Q: The target is the YopX protein domain-containing protein from Eubacteriales: MKFRAWDKSDRVMCKVAYLKLSEVQYMNVGYRKNINGKTIDENALLDENLSGTCVLMRYTGKHDMAGKEVYEGDVIENPGGIRMEIKYGLYDAYCPADRCNMDSVGFYAAGVGLPEMPIGCLEDYAVVVGNVWENPELLSKQN

The starting antibody Fv, with VH and VL each numbered sequentially, is: VH: QVQLVQSGAEVKKPGASVKVSCKAFGYTFTKHFIHWVRQAPGQGLEWVGWIYPETGKTNYAQKFQGRVTMTRDTSISTAYMELSRLRSDDTAVYYCARKFSEDVPKFIWGQGTMVTVSS VL: DIQMTQSPSSVSASVGDRVTIACRASESVRNGLNWYQQRPGKAPQLLIYAASSLLSGVPSRFSGSGSGTDFTLTINSLQPEDFATYYCQQQLYSPFTFGGGTKLEIK

This is the structural model for those sequences.
Amino acid sequence: MKFRAWDKSDRVMCKVAYLKLSEVQYMNVGYRKNINGKTIDENALLDENLSGTCVLMRYTGKHDMAGKEVYEGDVIENPGGIRMEIKYGLYDAYCPADRCNMDSVGFYAAGVGLPEMPIGCLEDYAVVVGNVWENPELLSKQN
Amino acid sequence: QVQLVQSGAEVKKPGASVKVSCKAFGYTFTKHFIHWVRQAPGQGLEWVGWIYPETGKTNYAQKFQGRVTMTRDTSISTAYMELSRLRSDDTAVYYCARKFSEDVPKFIWGQGTMVTVSS
Amino acid sequence: DIQMTQSPSSVSASVGDRVTIACRASESVRNGLNWYQQRPGKAPQLLIYAASSLLSGVPSRFSGSGSGTDFTLTINSLQPEDFATYYCQQQLYSPFTFGGGTKLEIK
């Protein structure tokens, strides 16, 4: 189980070293920043809504077509050039067998004007082109 | 500038194979899907498949499964489409294409390769 | 594979007419639908992407609408240069299939 963190202050993506959970619905996120050649250890606090001084992102457990590890917040591009953000949470999935939409929890892909979709086998169709924190323009330029 | 240059026209007999090349210029070849689309004379467009040049991974339309093979040579920035067991209804112009820009899902097309299958 | 069905296969119309071309997907493609124009001997040219977004330089008389499975291309007040073949294509799920085309001819 892997995570990365976007440090909002220094605007840098960091590898998470530890998570510390509390019985009172908050979390400490430990990571290192490399700023101008100096290593800084950070211990960010997140509230019960995962709001705080960093953005915590989950590793999906999957790789893209080029073997890159795919995280929450990554922007993937399909072979047709359609871009989607990798997200985690509750989403509305269509179930063909029941011919209805069903709530699902997990990783999903979402783009402007696109259905929320399970990520599936990313290594069969997806290429990571950036992420919404380092590259906020990637999805806005689609429209 | 970004450009796709295809091999020249081919005339083949039924049962033969044809291999069409598509040489890429002006961009990082390995980082963009190459699509293959054909159009028979007087007919509509038909998507054949794609290749991702970095890994060589492919995806083919079901109609062409078992007869089409897409490959590439990254050292010369060239993609290939080979179609086997040719028949007269494979007579078509074959195009390679790739996404034009990062911002719009527009394609840049090669000039097309006419493949004629006749006895 | 997702099948894309266009109708009609051909239309005869006059300059100044309004023409509507339909495209139906066998499964939802939400708004991942493109429209192309192709003149004889030329490669297809993108007109509309994301179902309704006009590519820069495309005249405003062209419009696209729909989502899910049912889409339309509308040409308001046809011009002589609009007589061509039009294709829809879904671009959400590989393979990225095309419709059969609609040939727009001068009456």

A: Every structure and effect described here is computed rather than measured, with outcomes drawn from comparisons of predicted interfaces.

Q: What happens on changing VH aspartate 103 to isoleucine, in CDR-H3?

A: The variant ranks lower than the starting design. VH Asp103 only grazes the target's Gln142, and with isoleucine the antibody cannot be placed reliably on the target. So faint a contact does not explain the loss.

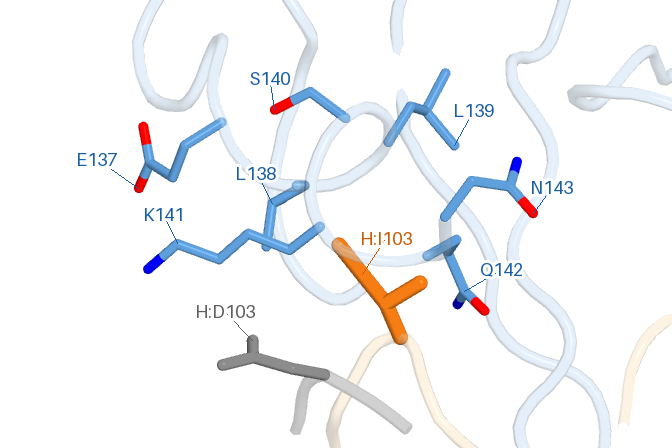
VH aspartate 103 (gray) to isoleucine (orange), overlaid on the earlier pose, with target residues Glu137 to Asn143 in blue. Throughout, dashed lines are the polar contacts of just the one model drawn; the text goes by what most predictions agree on, which may be fewer bonds.

Q: And VH phenylalanine 107 to tryptophan, in the same loop?

A: Predicted binding is about the same, so the starting design stays. VH Phe107 lightly brushes the target's Pro79 and Gly80, while tryptophan makes no consistent contact. That light touch seems to contribute little.

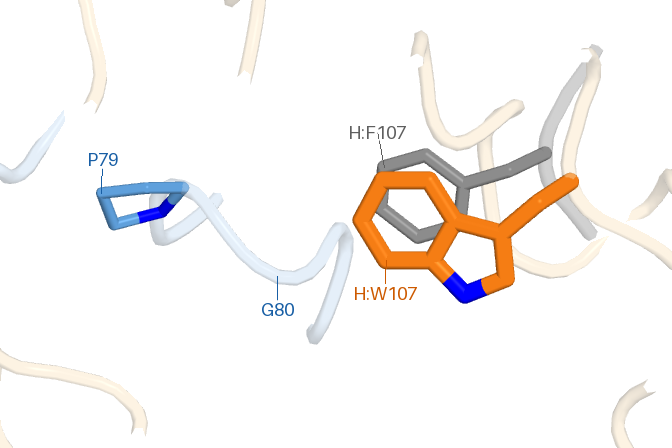
VH phenylalanine 107 to tryptophan, with target Pro79 and Gly80.

Q: How does VH tryptophan 50 to lysine, in CDR-H2, compare?

A: It scores far below the starting design. VH Trp50 rests against Met65 and Pro79, nonpolar residues in the target's loops, and the lysine variant has no dependable predicted placement. A flexible, charged chain is probably a poor substitute for a broad ring on this hydrophobic surface.

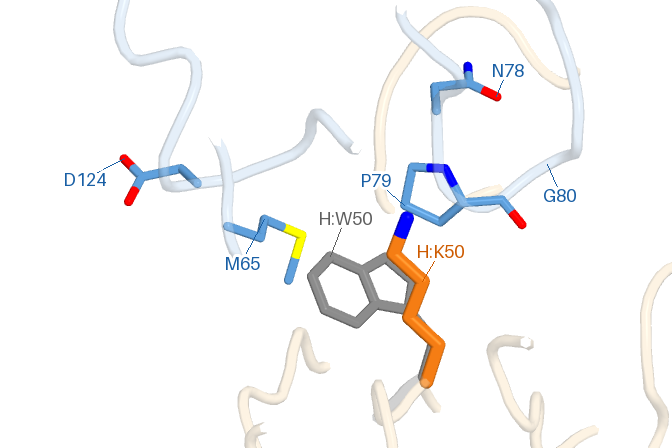
VH tryptophan 50 to lysine, overlaid on the earlier pose, with target Met65, Pro79 and Asp124.

Q: What about VL glutamine 91 to asparagine, in CDR-L3?

A: Predicted affinity rises, and this becomes the best design so far. Both residues hydrogen-bond through their backbone to the target's Asn78, lie against its Gly80 and bond to that glycine's backbone. Asparagine also meets target Ile82, and VH Pro105 now touches target Gly81. Keeping the amide on a chain one carbon shorter may let this target loop fit more closely.

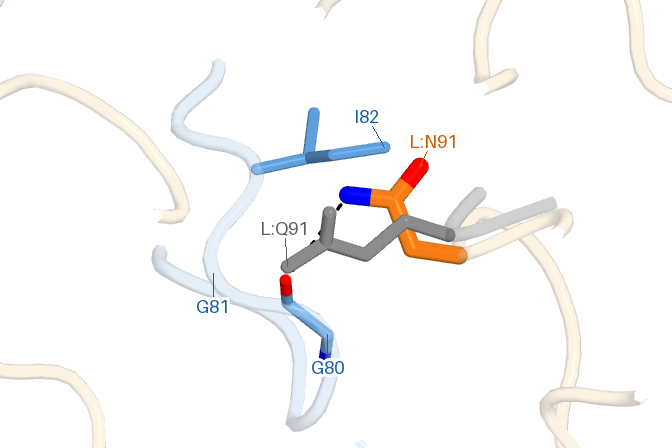
VL glutamine 91 to asparagine, with target Gly80, Gly81 and Ile82.

Q: With that carried forward, what does VL arginine 30 to tryptophan do in CDR-L1?

A: It comes out ahead in the prediction and is kept. Tryptophan retains arginine's contacts with the target's Leu114 and Pro115 and adds Tyr94. An aromatic ring plausibly suits this largely nonpolar patch better than a charged group. Nearby, VL Asn31 moves its hydrogen bond from the backbone of target Gly113 to that of Val112, and leans on Gly113 instead of Leu114. VH Asp103 also gains a salt bridge to target Lys141.

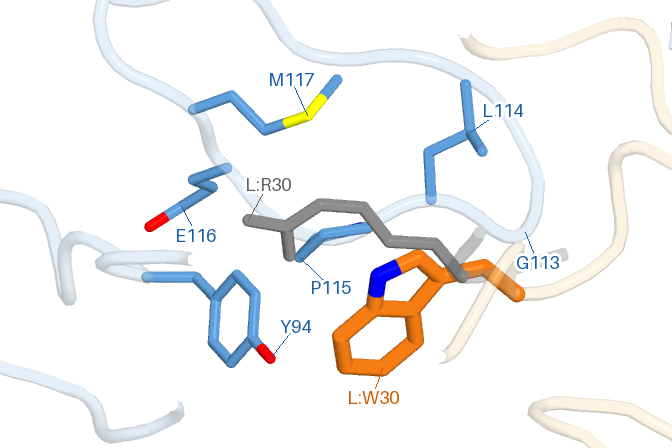
VL arginine 30 to tryptophan, with target Tyr94, Leu114 and Pro115.

Q: What follows from VH histidine 35 to serine, in CDR-H1?

A: Predicted binding is much weaker than for the best design so far. VH His35 presses against the target's Pro79 and hydrogen-bonds to its backbone, whereas serine hardly reaches the proline. Serine can form hydrogen bonds, but it appears too short to make this one or fill the space.

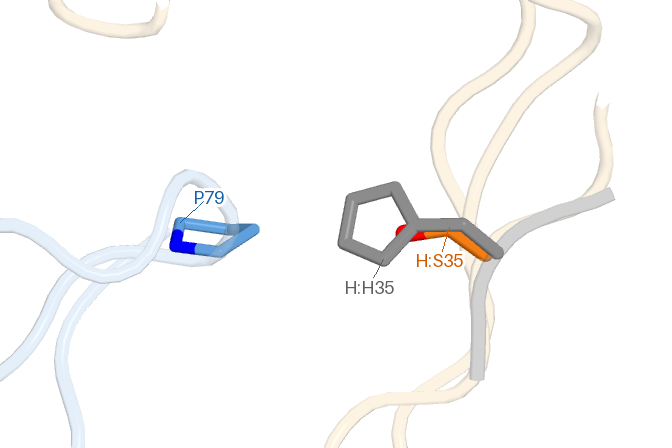
VH histidine 35 to serine, with target Pro79.

Q: How does VH tryptophan 50 to methionine fare?

A: It ranks lower, so tryptophan stays. Methionine keeps the contact with target Pro79 but loses Met65. New contacts elsewhere do not compensate: VH Tyr52 with target Ala66, VH Phe107 with target Gly80, and a hydrogen bond from the VL Leu92 backbone to target Tyr125. Together with the lysine result, this suggests the position needs breadth as well as hydrophobicity.

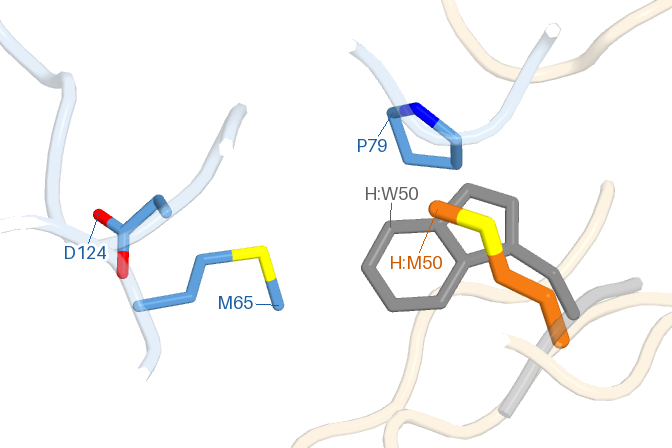
VH tryptophan 50 to methionine, with target Met65, Pro79 and Asp124.

Q: And VH lysine 106 to glycine, in CDR-H3?

A: This variant scores above the best design so far and takes its place. Neither residue makes lasting contact with the target. Elsewhere, VH Lys99 gains a hydrogen bond to the backbone of target Gly81, while VH Asp103 loses its salt bridge to target Lys141 and VL Leu92 leaves target Leu114. Glycine may let the loop adopt a more suitable shape, but the contacts do not settle the cause.

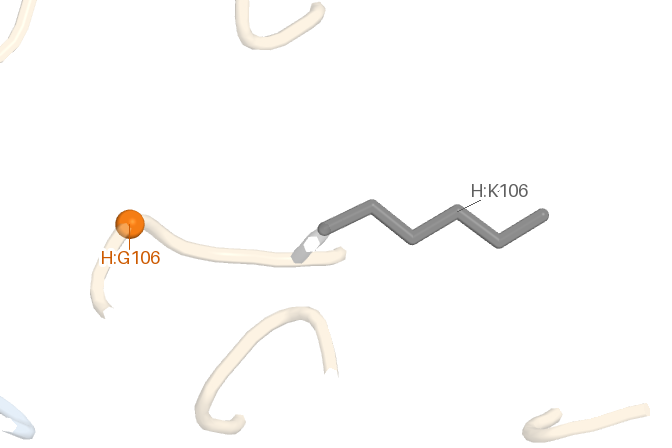
VH lysine 106 to glycine, with the earlier binder overlaid on the new pose and no target residue close enough to show.

Q: What is the effect of VH aspartate 103 to tyrosine?

A: The ranking hardly moves, and aspartate stays. VH Asp103 lies against Lys141 in a target helix, and tyrosine reaches both that residue and Leu138, to no evident benefit. A negative charge therefore seems unnecessary here. Isoleucine's branching near the backbone might explain its poorer result, though that replacement sits in an earlier design.

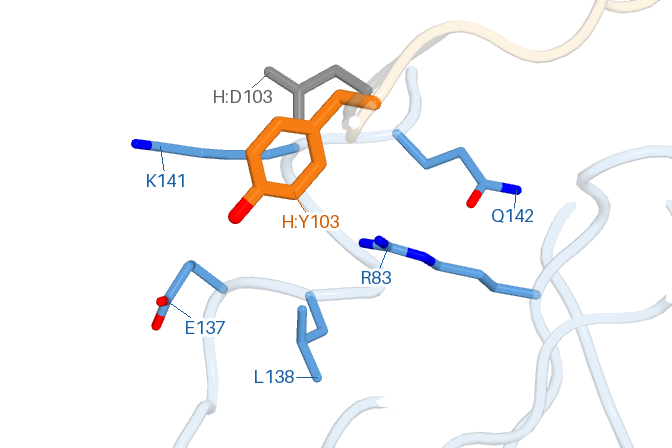
VH aspartate 103 to tyrosine, with target Arg83, Leu138 and Lys141.

Q: What about VL asparagine 91 to valine?

A: It comes out level in the prediction, so asparagine is retained. Valine keeps the contacts with target Gly80 and Ile82, loses the hydrogen bond to Gly80, and bonds through its own backbone to target Asn78. VH Asp103 gains a salt bridge to target Arg83 and VH Pro105 meets target Gln142, while VH Lys99 loses its bond to target Gly81. Asparagine and valine are both shorter than glutamine, so compactness may matter more than the amide.

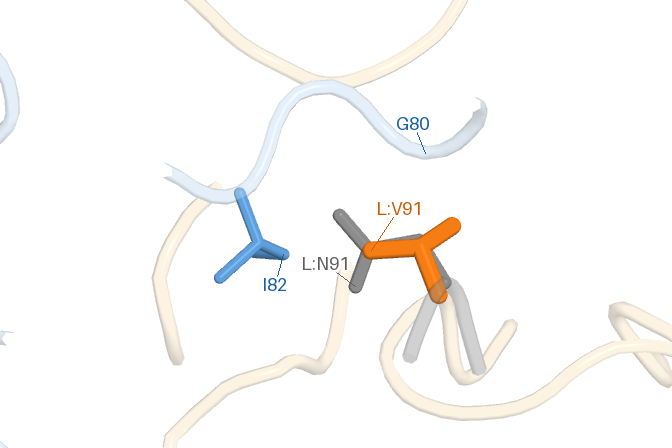
VL asparagine 91 to valine, with target Gly80 and Ile82.

Q: How does VL tryptophan 30 to phenylalanine compare?

A: Predicted affinity is essentially unchanged, and tryptophan remains. Phenylalanine still covers the target's Leu114 and Pro115 but misses Tyr94, while VH Lys57 gains a salt bridge to target Asp124. The advantage over arginine may thus come from an uncharged ring on Leu114 and Pro115, with the Tyr94 contact optional.

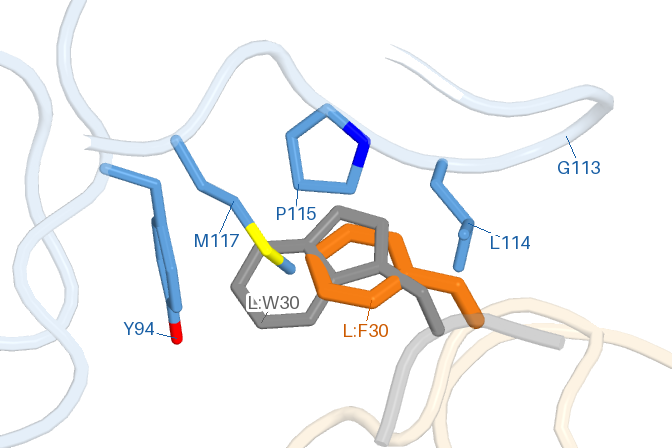
VL tryptophan 30 to phenylalanine, with target Tyr94, Leu114 and Pro115.

Q: What happens with VH threonine 55 to tyrosine, in CDR-H2?

A: Predicted affinity falls. Threonine only skims the target's Met65 and Ala66, whereas tyrosine sits against both and hydrogen-bonds to the Ala66 backbone. VH Lys57 trades its bond to the backbone of target Glu123 for contact and a salt bridge with Asp124, and VL Leu92 returns to target Leu114. The contacts do not readily explain the drop, although the bulky ring may disturb its neighbors.

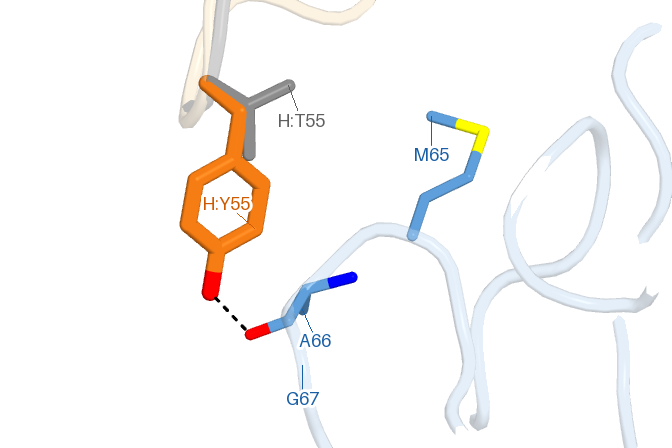
VH threonine 55 to tyrosine, with target Met65, Ala66 and Gly67.

Q: And VL phenylalanine 96 to leucine, in CDR-L3?

A: It scores on a par with the best design so far and is not kept. VL Phe96 lies against the target's Pro79 and Gly80, while leucine just brushes Gly80. Added contacts of VH Phe33 with target Asn78 and of VL Leu92 with target Leu114 may offset the loss.

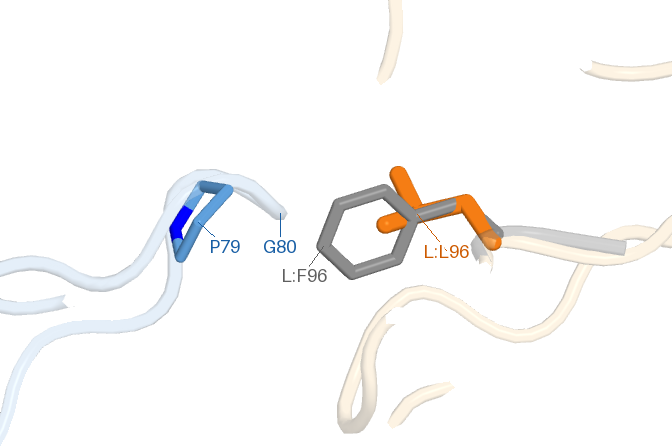
VL phenylalanine 96 to leucine, with target Pro79 and Gly80.

Q: What does VH glutamate 102 to leucine do in CDR-H3?

A: Predicted binding holds about steady, so glutamate stays. Both residues hydrogen-bond to target Arg83 through their backbone, which probably explains why the side chain can change. Meanwhile, VH Asp103 gains a salt bridge to that arginine, and VH Lys99 loses its bond to the backbone of target Gly81.

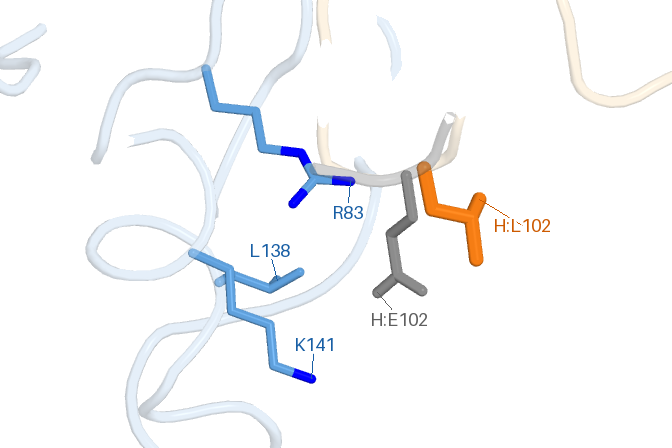
VH glutamate 102 to leucine, with target Arg83, Leu138 and Lys141.

Q: How about VH threonine 55 to valine?

A: The two rank about equally, and threonine is retained. Each makes only glancing contact with the target's Met65 and Ala66. Valine has threonine's shape without its hydroxyl, so, given the tyrosine result, size seems to matter more here than polarity.

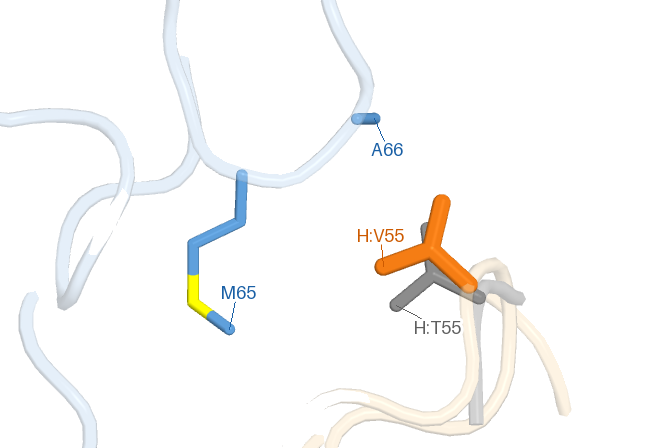
VH threonine 55 to valine, with target Met65 and Ala66.

Q: What comes of VL asparagine 31 to isoleucine, in CDR-L1?

A: There is little change in predicted affinity, and asparagine stays. Isoleucine remains against target Gly113 but cannot make the side-chain hydrogen bond to the backbone of target Val112. VL Trp30 now also touches Gly113, and VH Asp103 forms a salt bridge with target Arg83. The lost bond appears either minor or compensated.

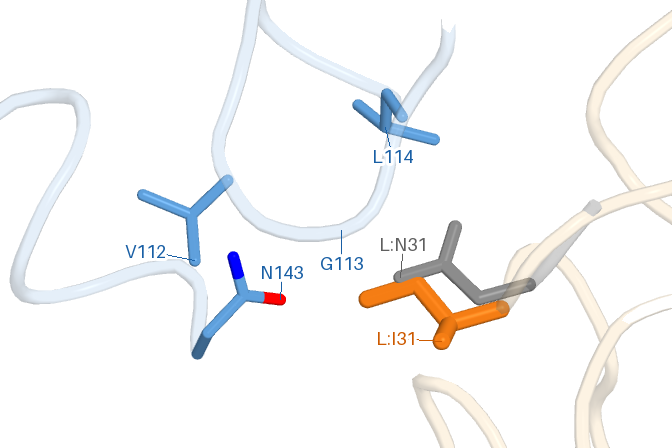
VL asparagine 31 to isoleucine, with target Val112, Gly113 and Leu114.

Q: Which design ranks highest overall?

A: The one combining VL glutamine 91 to asparagine, VL arginine 30 to tryptophan and VH lysine 106 to glycine. It ranks far higher than the starting design, and its interface is predicted with confidence.

Its sequence is: VH: QVQLVQSGAEVKKPGASVKVSCKAFGYTFTKHFIHWVRQAPGQGLEWVGWIYPETGKTNYAQKFQGRVTMTRDTSISTAYMELSRLRSDDTAVYYCARKFSEDVPGFIWGQGTMVTVSS VL: DIQMTQSPSSVSASVGDRVTIACRASESVWNGLNWYQQRPGKAPQLLIYAASSLLSGVPSRFSGSGSGTDFTLTINSLQPEDFATYYCQQNLYSPFTFGGGTKLEIK

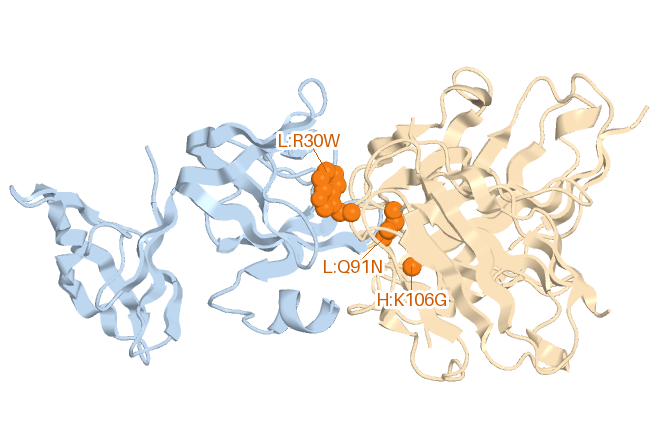
The whole final complex, with the target in pale blue, the binder in pale orange and the side chains that differ from the start as orange spheres.

Q: What does this target want from a binder?

A: The predictions favor aromatic cover for the target's Met65 and Pro79. That means a broad ring at VH Trp50, supported by VH Phe33 and Tyr52, and a side chain at VH His35 long enough to hydrogen-bond to the Pro79 backbone. They also favor a compact residue, asparagine or valine, at VL position 91 beside target Gly80 and Ile82, and an aromatic one, tryptophan or phenylalanine, at VL position 30 against target Leu114 and Pro115.

In CDR-H3, VH Lys99 pairs with target Glu77 and the backbone of VH position 102 bonds to target Arg83. Glycine is preferred to lysine at VH position 106, apparently for indirect reasons. VH positions 102 and 107 and VL positions 31 and 96 tolerate the replacements tried.

The predictions disfavor lysine or methionine at VH position 50, serine at VH position 35, isoleucine at VH position 103 and tyrosine at VH position 55, where a small side chain ranks higher despite touching less of the target.